Scientist: The target is a bacterial SRPBCC family protein.

Target sequence: MAHISVSTEIDATPERVWEVVEPVERHVDWMHDAVAIRFETDQTRGVGTRFLCDTKVGPIRLVDKMEITEWVPGEVMGVRHTGIVTGTGRFTLTAIDLGRRTRFTWAEELVFPWFLGGPIGAWIGGKLVMGAIWRRNLRGLARIVEQG

Starting binder: DDDDEERELREVLEILKELIFILAEMIKNGGGNPEDRIELPPVLILLLFLKQVVEDILEDVLEENQ

Colleague: The structures and binding effects are all computed estimates that experiments would have to confirm.

Scientist: In the starting binder, our reference, E8 forms a salt bridge with target R135, L19 grazes target G121 and G125, and D56 rests on target G58. Should I expect E8W+L19S+D56F to boost binding?

Colleague: No, expect a decline. No reliable bound arrangement emerges, so contacts can't say which mutation is responsible.

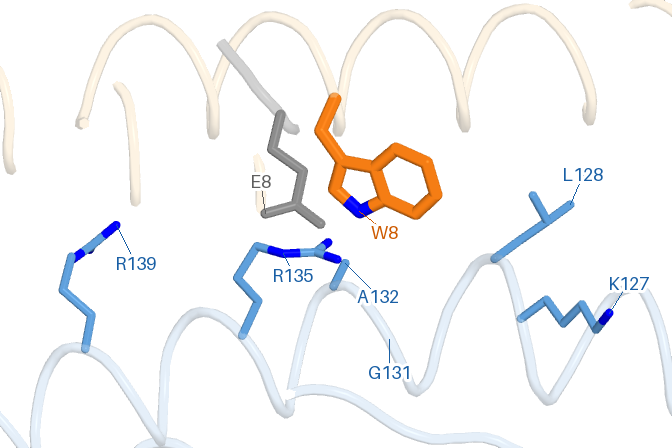
E8W near target R135 and R139, with the old side chain gray, the new one orange and target residues blue. In every panel, a dashed line is a polar contact in that particular model; the text goes by what most predictions agree on, which may be fewer bonds.

Scientist: Binder L46 lightly touches target A122, and V61 lies against target R136. Changing those along with L19, does L19F+L46A+V61T tend to improve or spoil binding?

Colleague: It is predicted to spoil it. The binder finds no convincing placement, perhaps because alanine and threonine offer less nonpolar surface.

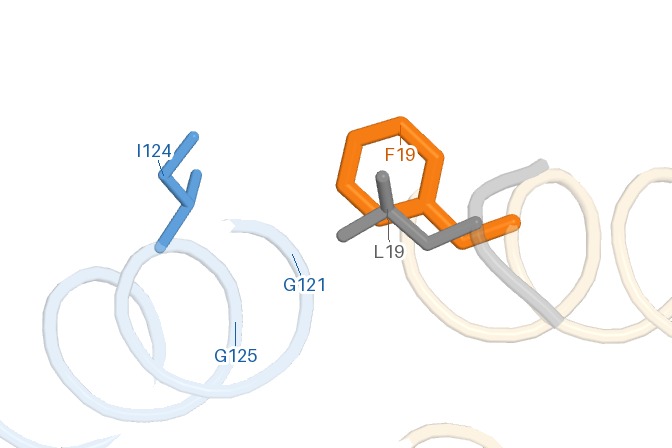
L19F beside target G121, I124 and G125.

Scientist: Is it true that L19F alone, next to target G121 and G125, would leave binding unaffected?

Colleague: Yes, essentially unaffected in the prediction. The ring reaches target I124 without clear benefit, so L19 stays. This suggests the previous decline involved L46A or V61T.

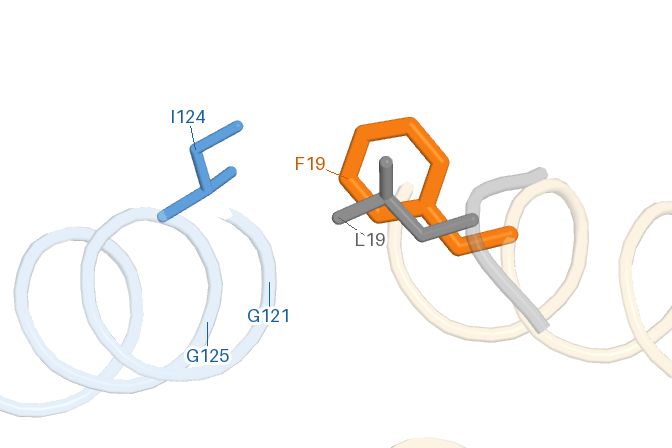
L19F with target G121, I124 and G125.

Scientist: On binder helix 1, E8 pairs with target R135 and V12 contacts target L128, while L46 on helix 2 skims target A122. After E8L+V12F+L46M, how well does this binder bind?

Colleague: Probably less well than before, with no dependable pose. A ring may be too bulky at position 12, though its effect isn't isolated.

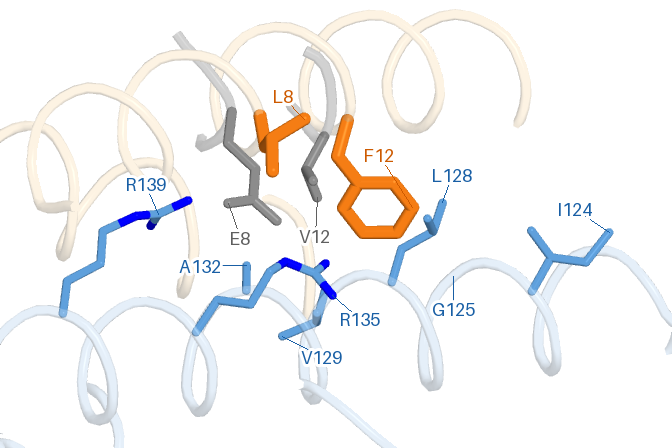
V12F and E8L, overlaid on the reference pose, near target L128, V129 and R135.

Scientist: Binder V43, on helix 2, sits against target P119. Should I expect V43E to boost binding?

Colleague: Yes, a boost is likely. Glutamate contacts both G118 and P119 in a target loop leading into a helix, where exposed backbone NH groups may suit a carboxylate. Elsewhere, binder E8 gains target A132 and binder F49 loses target P59. This design becomes the reference.

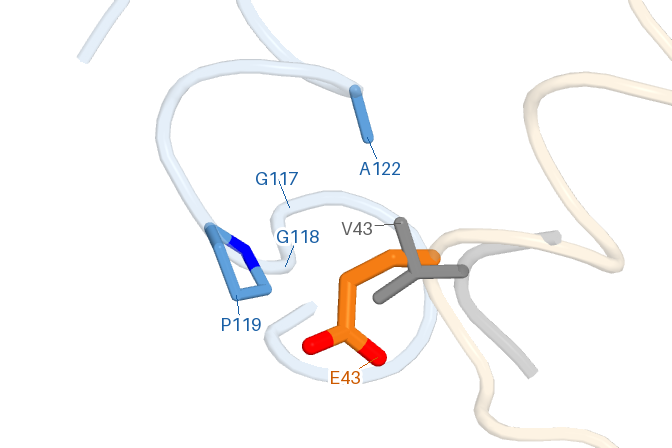
V43E beside target G118, P119 and A122.

Scientist: Binder D2 now has no steady partner, while I15 meets target L128, E43 that loop, and I57 target I133. Does D2E+I15L+E43L+I57Y improve or spoil binding?

Colleague: It spoils predicted binding badly, leaving no credible pose. Giving up the helpful glutamate may contribute, as may forcing tyrosine against target I133.

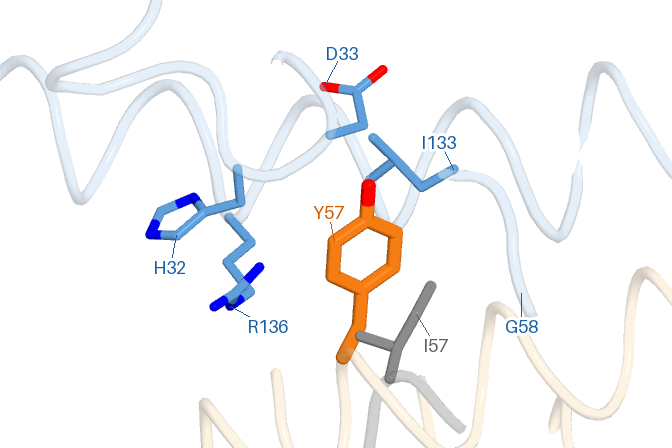
I57Y near target D33, I133 and R136.

Scientist: Binder E8 touches target A132 and bridges to R135 and R139. Binder F49 leans on target I60, and V53 brushes target V57, G58, P59 and V129. Is it true that E8M+F49Q+V53I would leave binding unaffected?

Colleague: No, computed binding would drop sharply. Without a trustworthy complex, the contacts don't explain why.

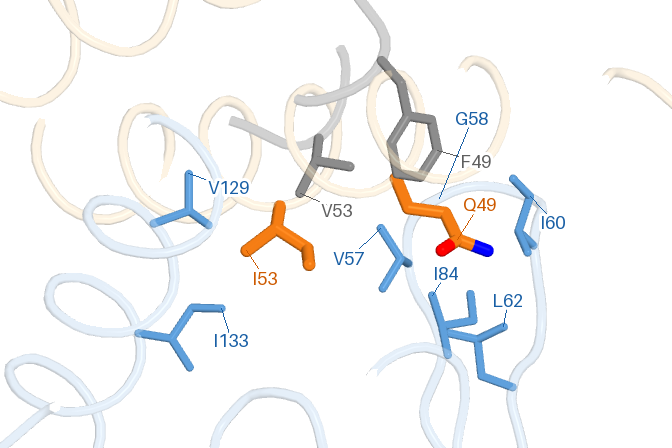
V53I and F49Q near target V57, I60 and V129.

Scientist: Binder L50 covers target G125, G126 and V129. Suppose it changes along with E43 at the loop, V53 by target V57, and I57 on target I133. After E43L+L50I+V53T+I57G, how well does it bind?

Colleague: Probably far less well, and its placement is unresolved. Glycine removes a hydrophobic side chain and tends to destabilize helices, which could compound the loss of E43.

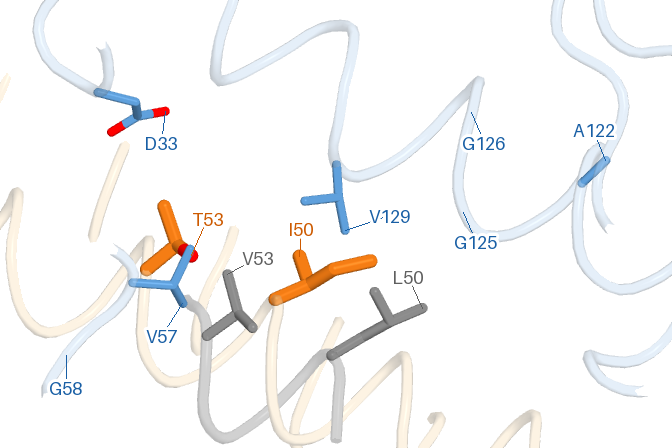
L50I and V53T near target V57, G125, G126 and V129.

Scientist: Binder V12 makes only glancing contact with target L128, V129 and A132. Should I expect V12Q to boost binding?

Colleague: No, expect a steep decline. This mutation alone leaves no reliable pose. Those target residues are nonpolar, so a longer, polar side chain probably fits poorly. Even a light contact can mark a sensitive position.

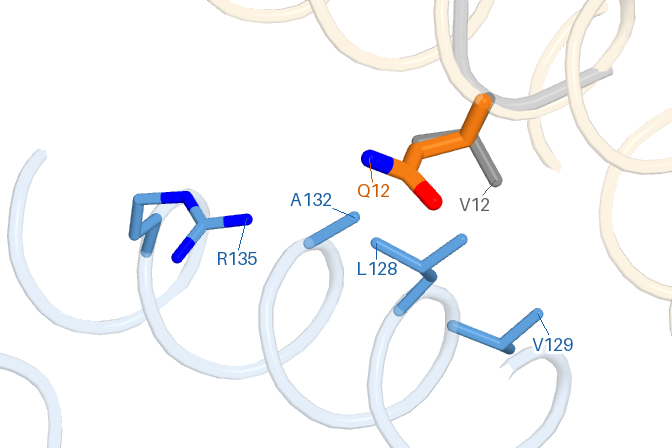
V12Q, overlaid on the reference pose, near target L128, V129 and A132.

Scientist: Binder E8 pairs with target R135 and R139, D56 touches target G58 and P59, and V61 meets target R136. Does E8M+D56E+V61A tend to improve or spoil binding?

Colleague: It seems to do neither, though the modelled pose changes. M8 contacts target L128, A61 has no steady partner, and E56 bridges to target R136 while approaching the like-charged target D33. Gains and losses may cancel, and the reference stays.

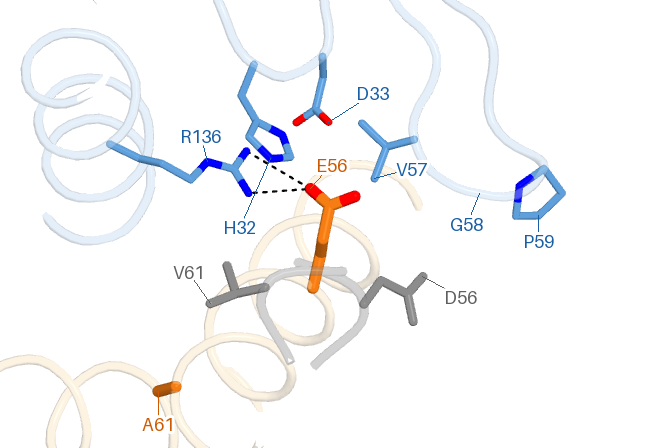
D56E and V61A near target D33, G58 and R136.

Scientist: Binder Q52 just reaches target P59. Is it true that Q52E would leave binding unaffected?

Colleague: Yes, essentially no change is predicted. Glutamate sits more fully against that proline, which offers no charge to pair with, perhaps explaining the indifference. Q52 stays.

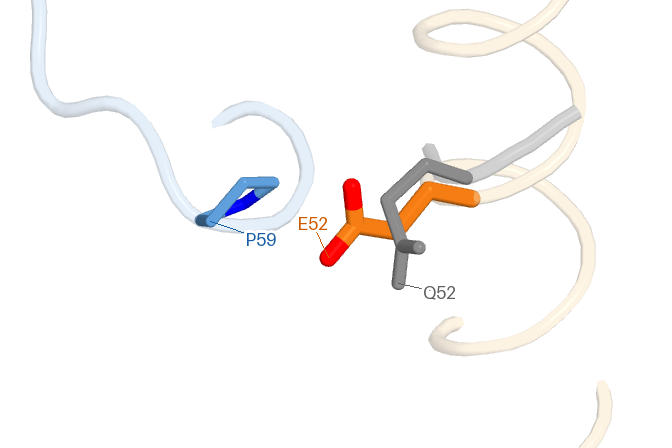
Q52E beside target P59.

Scientist: Binder L19 still skims target G121 and G125, L46 rests on target A122, D56 on target G58 and P59, and I57 on target I133. After L19F+L46F+D56E+I57M, how well does it bind?

Colleague: Probably far better than before, making this the reference. F19 contacts target I120 and I124, F46 spans target L116, A122 and G126, and M57 covers target A132 and I133. E56 touches target G58 and bridges to target K56. Binder L23, M26 and P42 gain target I120, P119 and F115 respectively, although E43 leaves target P119 and V61 leaves target R136. Broader hydrophobic coverage is a plausible cause, but no single mutation can take the credit.

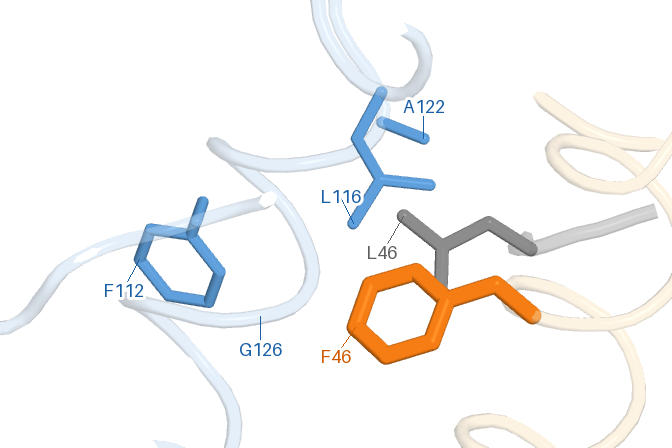
L46F among target F112, L116, A122 and G126.

Scientist: Binder L16 grazes target G125 and V129, E8 and E56 hold their salt bridges, and F19 lies on target I120 and I124. Should I expect E8Q+L16W+F19W+E56I to boost binding?

Colleague: No, expect a large decline, with no convincing complex. Two tryptophans may crowd the target helix, and two acidic groups disappear as well.

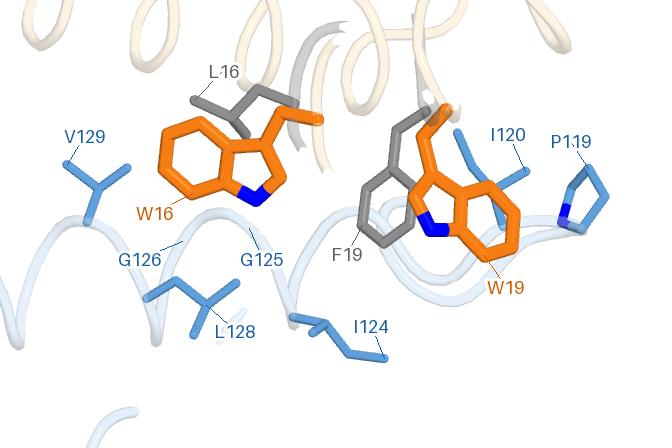
F19W and L16W, overlaid on the reference pose, near target I120, I124, G125 and V129.

Scientist: Binder E5 bridges to target R136 and R139, P42 touches target F115, L47 target A122, and M57 target A132 and I133. Does E5R+P42A+L47E+M57F improve or spoil binding?

Colleague: It is expected to spoil it severely. No dependable pose remains, but arginine facing arginines and a charge at a nonpolar contact are both plausible liabilities.

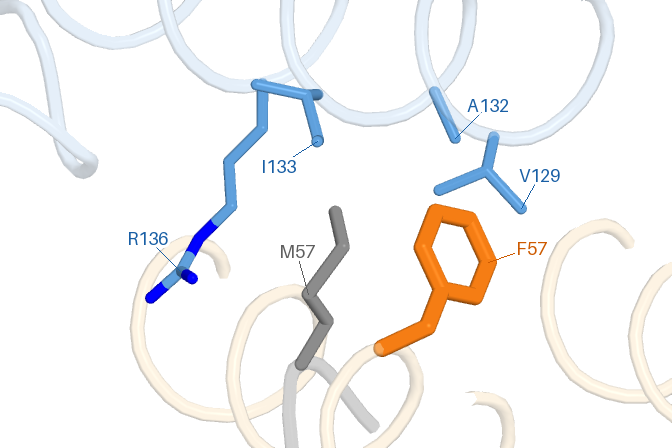
M57F, overlaid on the reference pose, near target A132, I133 and R136.

Scientist: Binder D1 has no steady partner, F46 spans target L116, A122 and G126, and D60 bridges to target R136. Is it true that D1E+F46L+D60N would leave binding unaffected?

Colleague: No, predicted binding would drop greatly. L46 keeps target L116 and A122 but misses G126, N60 loses the bridge, and E1 stays unengaged. Binder F19 and L23 lose target I120 and M26 loses target P119, despite new contacts from binder L16, F19 and E43 to target G125, G121 and P119 respectively. The ring, the charge or both may matter.

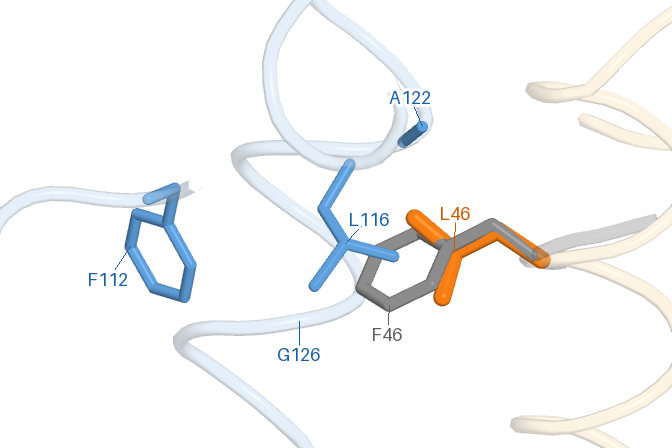
F46L among target F112, L116, A122 and G126.

Scientist: Binder I22 brushes target I120, F49 lies on target V57, P59 and I60, and E59 has no steady contact. After I22K+F49Q+E59A, how well does it bind?

Colleague: Probably better than before, so it becomes the reference. K22 still brushes target I120, Q49 keeps target P59 and I60, and A59 remains unengaged. Binder E56 loses target K56 and G58, and E64 loses its bridge to target R136, so the contacts don't explain the gain.

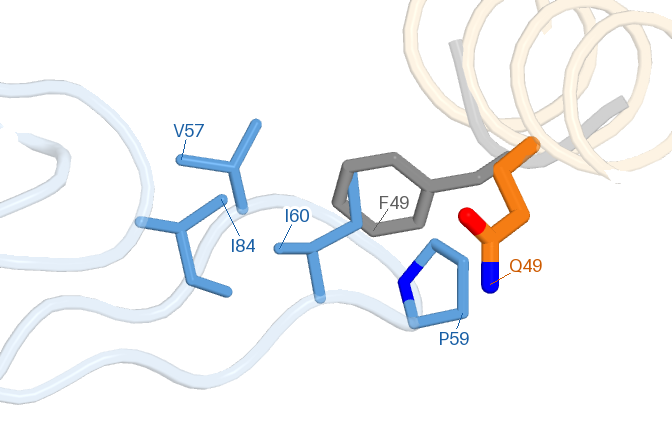
F49Q near target V57, P59 and I60.

Scientist: Which design is best overall?

Colleague: That last one, carrying L19F+I22K+V43E+L46F+F49Q+D56E+I57M+E59A. Its interface is confidently modelled, and it is predicted to bind far better than the start.

Final binder: DDDDEERELREVLEILKEFIFKLAEMIKNGGGNPEDRIELPPELIFLLQLKQVVEEMLADVLEENQ

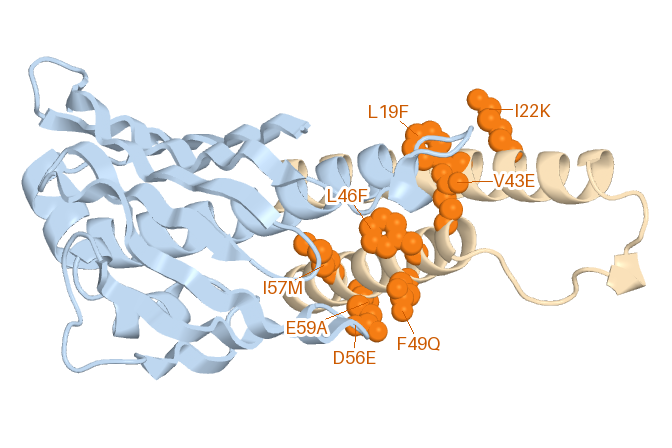
The whole final complex, with the target pale blue, the binder pale orange and side chains that differ from the start as orange spheres.

Scientist: What does this target want from a binder?

Colleague: The predictions favor hydrophobic coverage from target F115 to I133. On binder helix 1, that means V12 and I15 against target L128, with F19, L23 and M26 around target I120. On helix 2, it means P42 on target F115, aromatic F46 and aliphatic L47 on target A122, then L50, V53 and V54 around target V129, and flexible M57 over target A132 and I133.

They also favor glutamate at binder 43, the only gain isolated to one mutation, which in the final model hydrogen-bonds to the backbone of target G121 and A122. Acidic binder E5 and E8 complement target R139 and R135, while polar Q49 and Q52 are accommodated beside target P59.

They argue against glutamine at binder 12. Less certainly, because those mutations came in groups, they disfavor large rings at 12, 16 and 57, a smaller side chain at 46, a charge at 47, arginine at 5 and losing the acid at 43 or 60.